# Mutating a minibinder against an HK97 gp10 family phage protein

The target was a phage protein of the HK97 gp10 family. Its site consisted of an exposed β-strand edge, a largely hydrophobic surface on the neighbouring helices, and the N-terminal helix.

Target sequence: MKIDLEGAVNEIVEEITYQAKSRAFRAANELRNSALTVLRGERSGKVYKKPGTYGSRMTKQTKSLLKDYGHKLRGGQLYRASAPGEPPANRSGNLRLSWRPQSASERIGKTVTIKPAITTEVKYAPYLEEGTDRMAPRPFEDPIIEKAMPRISQIFKEPY

The 63-residue starting binder: MKLIIDINLDFMDEVKRKLYKRIKKLRKKTDPDEYEELLKEFYKRFKPRGKKPRVKFRWSSTQ

This is the structural model for those sequences.
């Protein structure tokens, strides 16, 4: 009885490749989770009122007095803006919640290239990353990758 | 905008290990001379190679 070593190798490679593709999906989700966390995190810049928000911490009596004197009764939530070099602050969640996972793979012999990814269609994202003439950069790409990498590395160290 | 991690996986050591397990399971079912020939063929094809990282990570972005 002769064993087909090439056939056995091919079966084993296909099994491993299938498992690696499953891990790619998990890694893409870890990237998305990292984006959610990084873009929610604390910032160290100047504190502002959120646009269009209204706080109700004032008493009814205090609100009435401010109205009588023509004051704008906008007790808003506060947010801390990002400092230059920090990721953008979370205001509405528009960028933070926009990321979607993707993955691709290519096998070449016993080597597999796997490309877990996340995408956003928010058009202003590159301007936040790189800055503009009127805004210092708020880079978020490195922090997202750096936060995701320990978990992603662990996923790919699991036995096949 | 897209953030991509390129992960390069080298499965040679995993393939060798899994194949060796299959071969060991055949010891009791295979004529001793045929089994020895199978082991010779296995070691001939899967000689030790230089140390290579099993997993490499790189990342990039596109706009």
């Amino acid at each position: 009885m002769k064993i087909d070593l090439e056939g056995a190798v091919n079966e084993i490679v296909e099994e491993i490749t299938y498992q690696a593709k499953s891990r790619a999906f998990r890694a893409a989700n870890e990237l998305r989770n990292s984006a959610l966390t990084v873009l929610r995190g604390e910032r160290s810049g100047k504190v502002y009122k959120k646009p269009g928000t209204y706080g109700s911490r004032m008493t009814k009596q205090t609100k009435s007095l401010l109205k009588d004197y023509g004051h704008k009764l906008r007790g808003g939530q506060l947010y801390r803006a990002s400092a230059p070099g920090e990721p953008p602050a979370n205001r509405s969640g528009n960028l933070r919640l926009s990321w979607r996972p993707q993955s691709a793979s290519e096998r070449i012999g016993k080597t597999v290239t796997i490309k877990p990814a996340i995408t956003t269609e928010v058009k202003y994202a590159p301007y936040l990353e790189e800055g503009t003439d009127r805004m210092a950069p708020r880079p978020f790409e490195d922090p997202i990758i750096e936060k995701a990498m320990p978990r992603i590395s662990q996923i790919f160290k699991e036995p096949y | 905008m897209k953030l991509i991690i390129d992960i390069n996986l080298d499965f040679m050591d995993e393939v060798k290990r899994k194949l060796y397990k299959r071969i060991k399971k055949l010891r009791k079912k295979t004529d001793p001379d045929e089994y020895e020939e199978l082991l010779k063929e296995f070691y001939k094809r899967f000689k030790p190679r230089g140390k290579k990282p099993r997993v490499k990570f790189r990342w990039s972005s596109t706009q």

At the start, the binder's first strand paired with the target's strand edge, its two helices met the target's N-terminal region, and its second strand lay along the target's C-terminal helices. Each step applied script-chosen mutations to the running best and was compared with it. All structures, gains, losses and ties described here were estimated by computation, not measured.

## The strands and their flanking helices

Step 1, Ile7Pro + Glu14Ala + Arg22Glu + Leu26Phe, left predicted binding about the same, so the starting design remained the running best. Proline has no amide hydrogen, and binder position 7 lost its backbone hydrogen bond to target Ile114. The salt bridge from position 22 to target Glu11 also disappeared. New hydrophobic contacts, including binder Phe26 against target Met1, may have compensated.

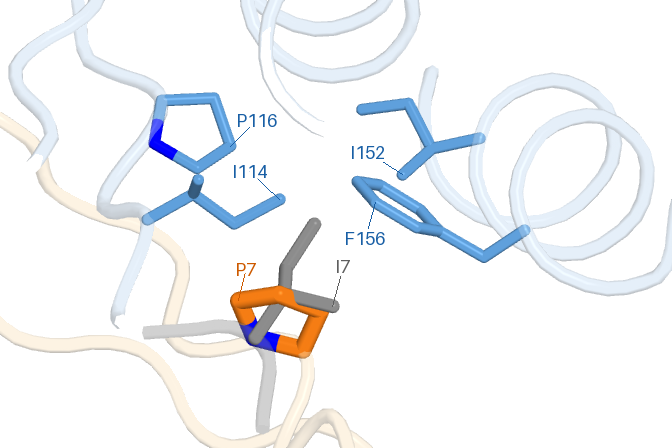
Ile7Pro near target Ile114, Pro116 and Phe156, with the old side chain gray, the new one orange and target residues blue. Dashes in these pictures mark polar contacts in a single prediction; a bond that most other predictions lack is treated as absent in the text.

In step 2, Phe57Tyr + Gln63Arg improved the modelled interface and became the running best. Binder Gln63 had hydrogen-bonded to target Glu130, whereas arginine formed salt bridges with both Glu130 and Glu141. Binder Tyr57 stayed against target Met149 but gave up Ser153 and Phe156. The charge pairing plausibly outweighed the lost packing, though neither mutation was tested alone.

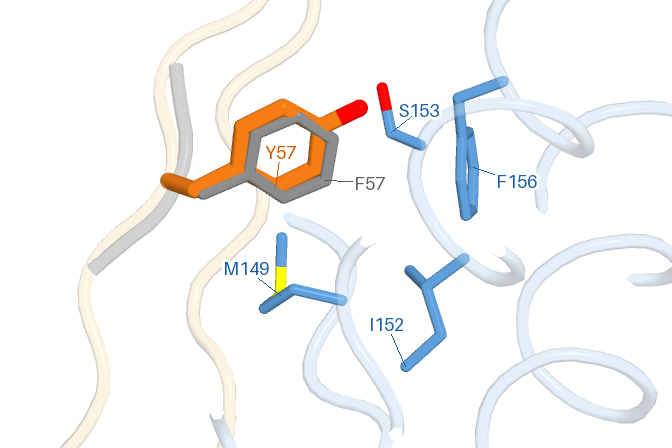
Phe57Tyr beside target Met149, Ser153 and Phe156.

Met1Ile + Ile5Phe + Glu34Ile + Phe46Met, in step 3, scored below the running best and was dropped. Binder Ile34 could not reproduce glutamate's hydrogen bond to the backbone of target Met1, and binder Met46 only grazed target Val9, where phenylalanine had rested. Binder Phe5 additionally reached target Pro116 and Ile152, but the broader contact brought no net benefit.

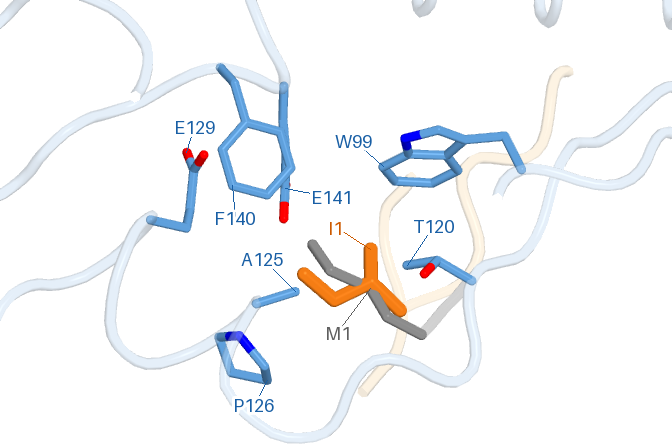
Met1Ile among target Trp99, Ala125, Pro126 and Phe140.

Step 4 introduced Leu3Phe + Glu34Asn + Phe46Arg and was far less likely to bind, by the model. The discarded variant could not be placed reliably on the target, so its contacts were unknown. Binder Leu3 had sat against target Ile118, Glu141 and Ile144, and binder Phe46 against target Val9. Crowding at the former site or a charge at the latter may have been responsible.

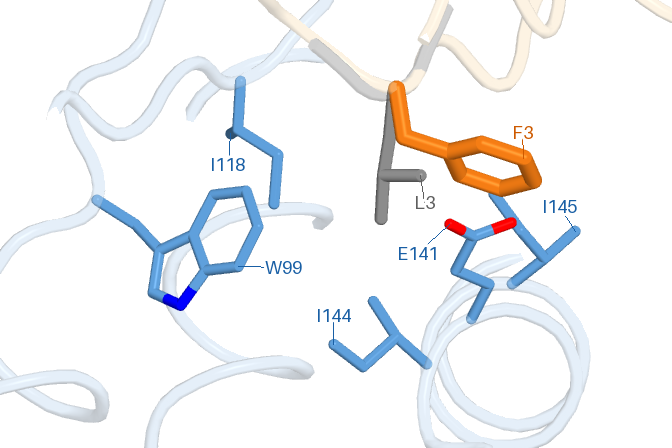
Leu3Phe, overlaid on the earlier design's pose, near target Trp99, Ile118 and Ile144.

With Met1Gln + Met12Lys + Tyr57Phe in step 5, predicted binding was essentially unchanged, and the running best stood. Binder Gln1 kept the backbone pairing with target Thr120 and hydrogen-bonded to target Glu141, but lost target Phe140. Restoring binder Phe57 recovered contact with target Ser153 and Phe156. The tie suggested that tyrosine was not essential there.

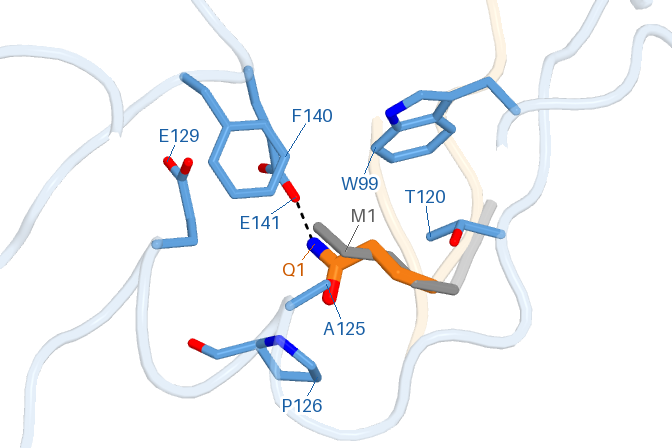
Met1Gln near target Trp99, Thr120, Phe140 and Glu141.

Step 6, Ile5Leu + Glu34Asp + Leu38Ala, was predicted to bind better and was carried forward. Binder Leu5 retained the backbone bond to target Pro116 and contact with Ile145, while exchanging target Leu31 and Met149 for Ile152. Binder Asp34 preserved the hydrogen bond to target Met1. The small Ala38 no longer reached target Leu5, but binder Ile23 now did, hinting that the helices had settled differently around the target's N-terminus.

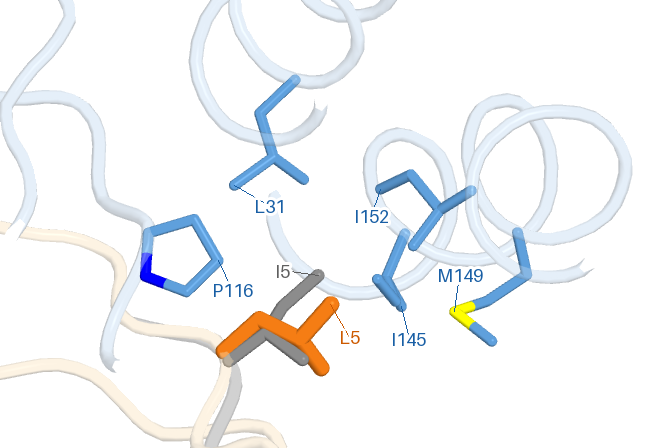
Ile5Leu among target Leu31, Pro116, Ile145, Met149 and Ile152.

## The first helix and the adjoining strand

Leu3Ile + Phe11Tyr weakened predicted binding in step 7 and was not kept. Binder Ile3 touched more of the hydrophobic surface, adding target Phe140, Ile144 and Ile145. Binder Tyr11, however, lost phenylalanine's contact with target Tyr160 and its backbone bond to target Lys110. The added hydroxyl may have suited this mostly nonpolar spot poorly.

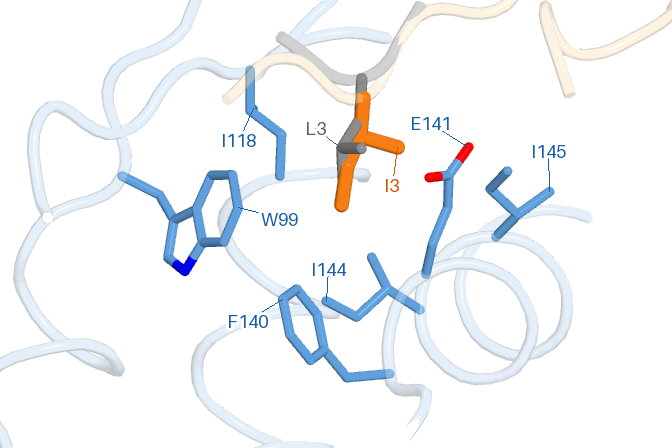
Leu3Ile beside target Trp99, Ile118, Phe140 and Ile145.

In step 8, Asp6Glu + Lys18Arg + Pro32Lys scored below the running best, which stayed in place. Binder Arg18 gained a salt bridge to target Glu15 and a hydrogen bond to target Gln19, but lost lysine's packing against target Ile16 and Tyr160. Binder Glu6 added contact with target Thr113, while position 32 had no lasting contact before or after.

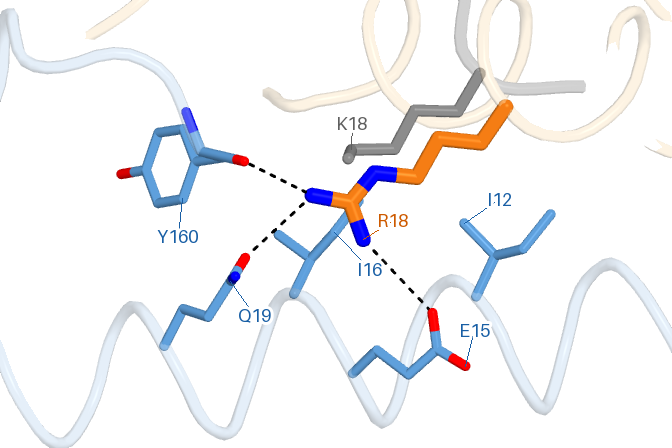
Lys18Arg near target Glu15, Ile16, Gln19 and Tyr160.

Step 9 combined Ile4Thr + Phe11Leu + Leu19Arg, and the modelled interface deteriorated sharply, ruling the set out. Binder Leu11 kept phenylalanine's packing partners but lost the backbone bond to target Lys110. Binder Arg19 hydrogen-bonded to the backbone of target Leu5, yet brought a charge among target Leu5, Val9 and Ile12, where shedding water was probably costly. Binder Thr4 retained isoleucine's neighbours.

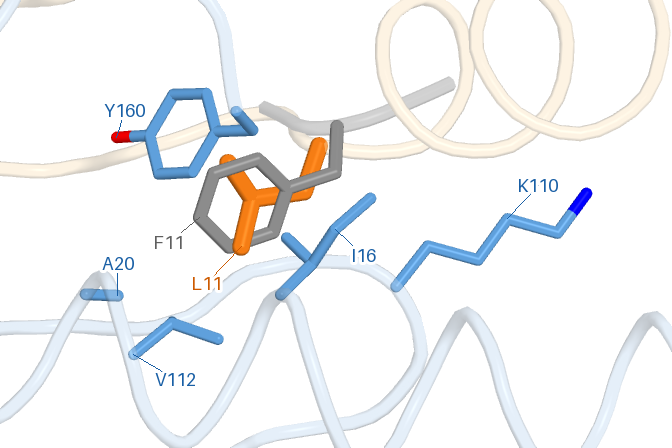
Phe11Leu among target Ile16, Lys110, Val112 and Tyr160.

Asp6Glu + Lys18Arg, in step 10, was predicted to bind worse and was set aside, showing that this pair was unfavorable even without Pro32Lys. Binder Glu6 again reached target Thr113, and binder Arg18 again paired with target Glu15 while leaving Ile16. That salt bridge may have been worth little, although the two mutations' effects could not be separated.

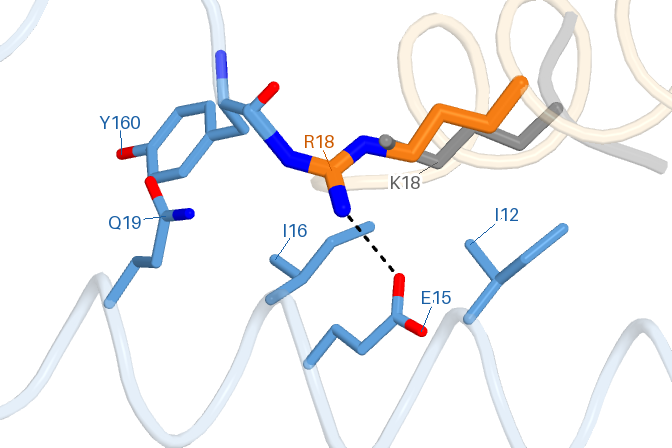
Lys18Arg beside target Ile12, Glu15, Ile16 and Tyr160.

Step 11, Ile4Leu + Leu5Trp + Arg17Met + Thr30Leu, gave much weaker predicted binding and was discarded. Binder Trp5 added packing against target Pro116 and Met149, but nearby binder Asp6 and Ile7 lost theirs against target Lys115 and Ile114, respectively. The bulky indole may have disturbed the paired strands. Binder positions 4 and 30 kept their partners, and position 17 still had no steady one.

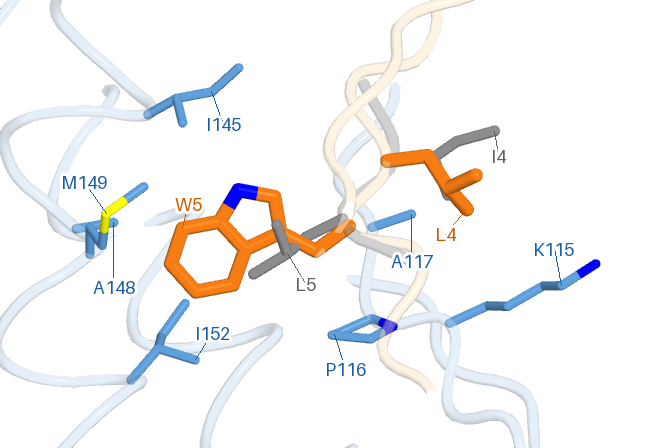
Leu5Trp and Ile4Leu near target Lys115, Pro116, Ala117, Ile145 and Met149.

For step 12, Lys18Arg + Lys51Tyr made the design less likely to bind, by the model, and was not adopted. Neither residue at binder position 51 made persistent contact with the target. Binder Arg18 traded target Ile16 for polar bonds with target Glu15 and Gln19, making it the likelier cause.

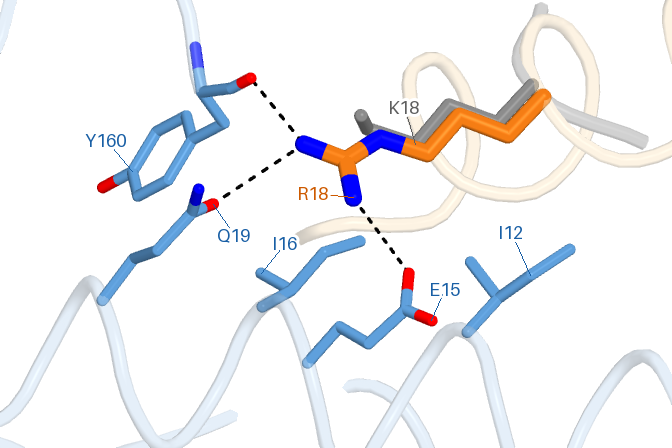
Lys18Arg with target Ile12, Glu15, Ile16 and Gln19.

Step 13, Phe11Leu + Lys18Arg + Arg45Gln, scored below the running best and was dropped too. Here binder Arg18 kept target Ile16, so losing that contact could not explain every arginine result. Binder Leu11 held its backbone bond but lost target Tyr160. Gln45 removed both a salt bridge to target Glu6 and a possible repulsion from target Lys110. The contacts singled out no cause.

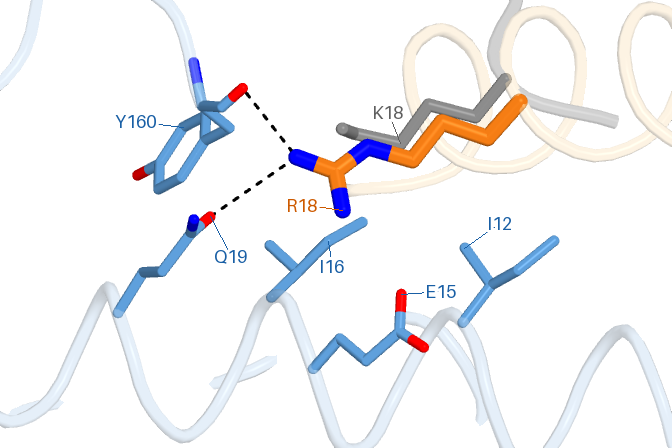
Lys18Arg among target Glu15, Ile16, Gln19 and Tyr160.

Phe11Ile + Met12Glu + Leu19Ala + Lys51Tyr strengthened predicted binding in step 14 and became the running best. Binder Ile11 lost target Tyr160 but kept target Ile16, Val112 and the backbone bond to Lys110. Binder Glu12 lay against that lysine, a plausible charge match, though no salt bridge appeared. Binder Ala19 only brushed the target's N-terminal helix, perhaps making room for the new contacts of binder Val15 with target Val13 and binder Phe42 with target Leu5. Tyr51 stayed off the interface, and no single mutation could be credited.

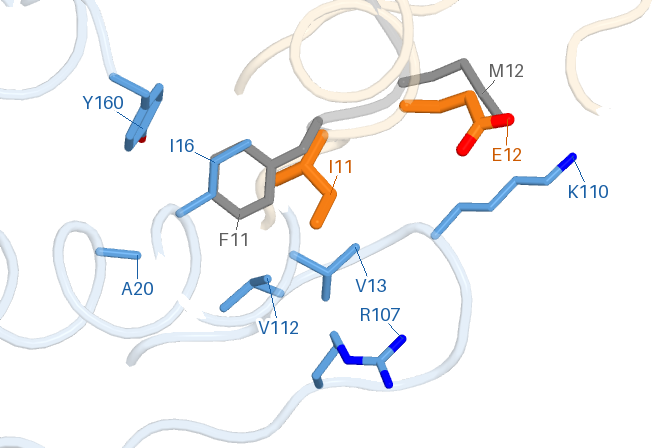
Phe11Ile and Met12Glu near target Ile16, Arg107, Lys110 and Val112.

## The two strands and the second helix

In step 15, Phe42Leu + Tyr57Val was predicted to bind worse, leaving the running best unchanged. Binder Leu42 still met target Leu5, but Val57 scarcely reached target Met149, on which tyrosine had rested. Although valine generally suits strands, it was probably too short to cover this patch.

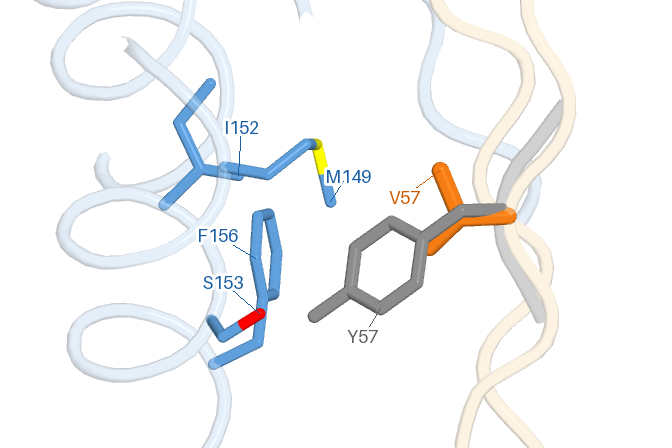
Tyr57Val beside target Met149, Ile152, Ser153 and Phe156.

Step 16, Lys2Glu + Ile4Val + Arg54Val + Arg63Gly, scored far below the running best and was rejected. Glycine at binder position 63 erased the salt bridges to target Glu130 and Glu141 and the contact with Pro126, a likely contributor given step 2. Binder Glu2 also lost target Ala117, which Val4 retained, and position 54 gave up a faint contact with target Tyr160.

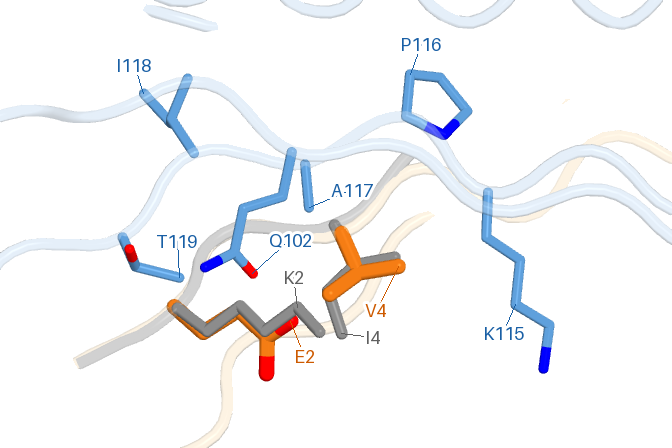
Lys2Glu and Ile4Val near target Gln102, Lys115, Ala117 and Thr119.

## The whole interface

The best design came from step 14 and was predicted to bind far better than the start, with a confidently modelled interface. It carried Ile5Leu + Phe11Ile + Met12Glu + Leu19Ala + Glu34Asp + Leu38Ala + Lys51Tyr + Phe57Tyr + Gln63Arg.

Final sequence: MKLILDINLDIEDEVKRKAYKRIKKLRKKTDPDDYEEALKEFYKRFKPRGYKPRVKYRWSSTR

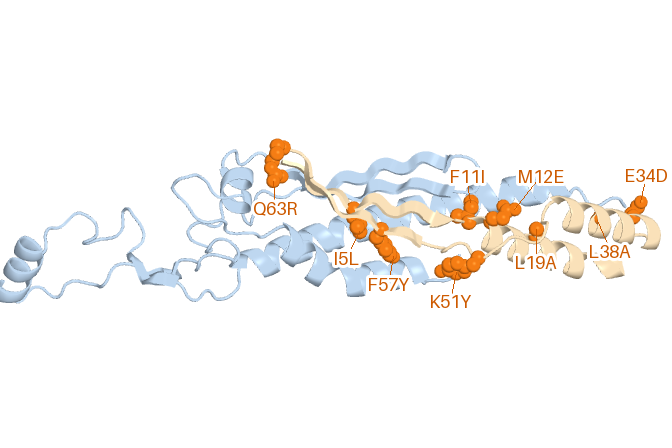
The final complex, with the target pale blue, the binder pale orange and side chains that differ from the start as orange spheres.

The predictions favored a binder that extended the target's sheet, with positions 1, 3, 5, 7, 9 and 11 making backbone hydrogen bonds from target Thr120 to Lys110. Medium-sized hydrophobic side chains suited this register, notably leucine at 3 and 5 and isoleucine at 11. Alongside it, the favored designs had an aromatic residue at 57 against target Met149, retained binder Trp59, and offered Arg63 to target Glu130 and Glu141.

On the helical side, the predictions favored binder Lys18 beside target Ile12 and Tyr160, Glu12 near target Lys110, and an acidic residue at 34 by the target's N-terminus. Alanines at 19 and 38 fitted alongside larger hydrophobic groups, such as binder Phe42 and Phe46, that covered the target's N-terminal helix.

Because mutations came in groups, the cautions remained inferences. The predictions argued against aromatic bulk at binder positions 3 and 5, tyrosine or leucine at 11, arginine at 18, 19 or 46, and very short side chains at 57 or 63, even when such variants gained new contacts.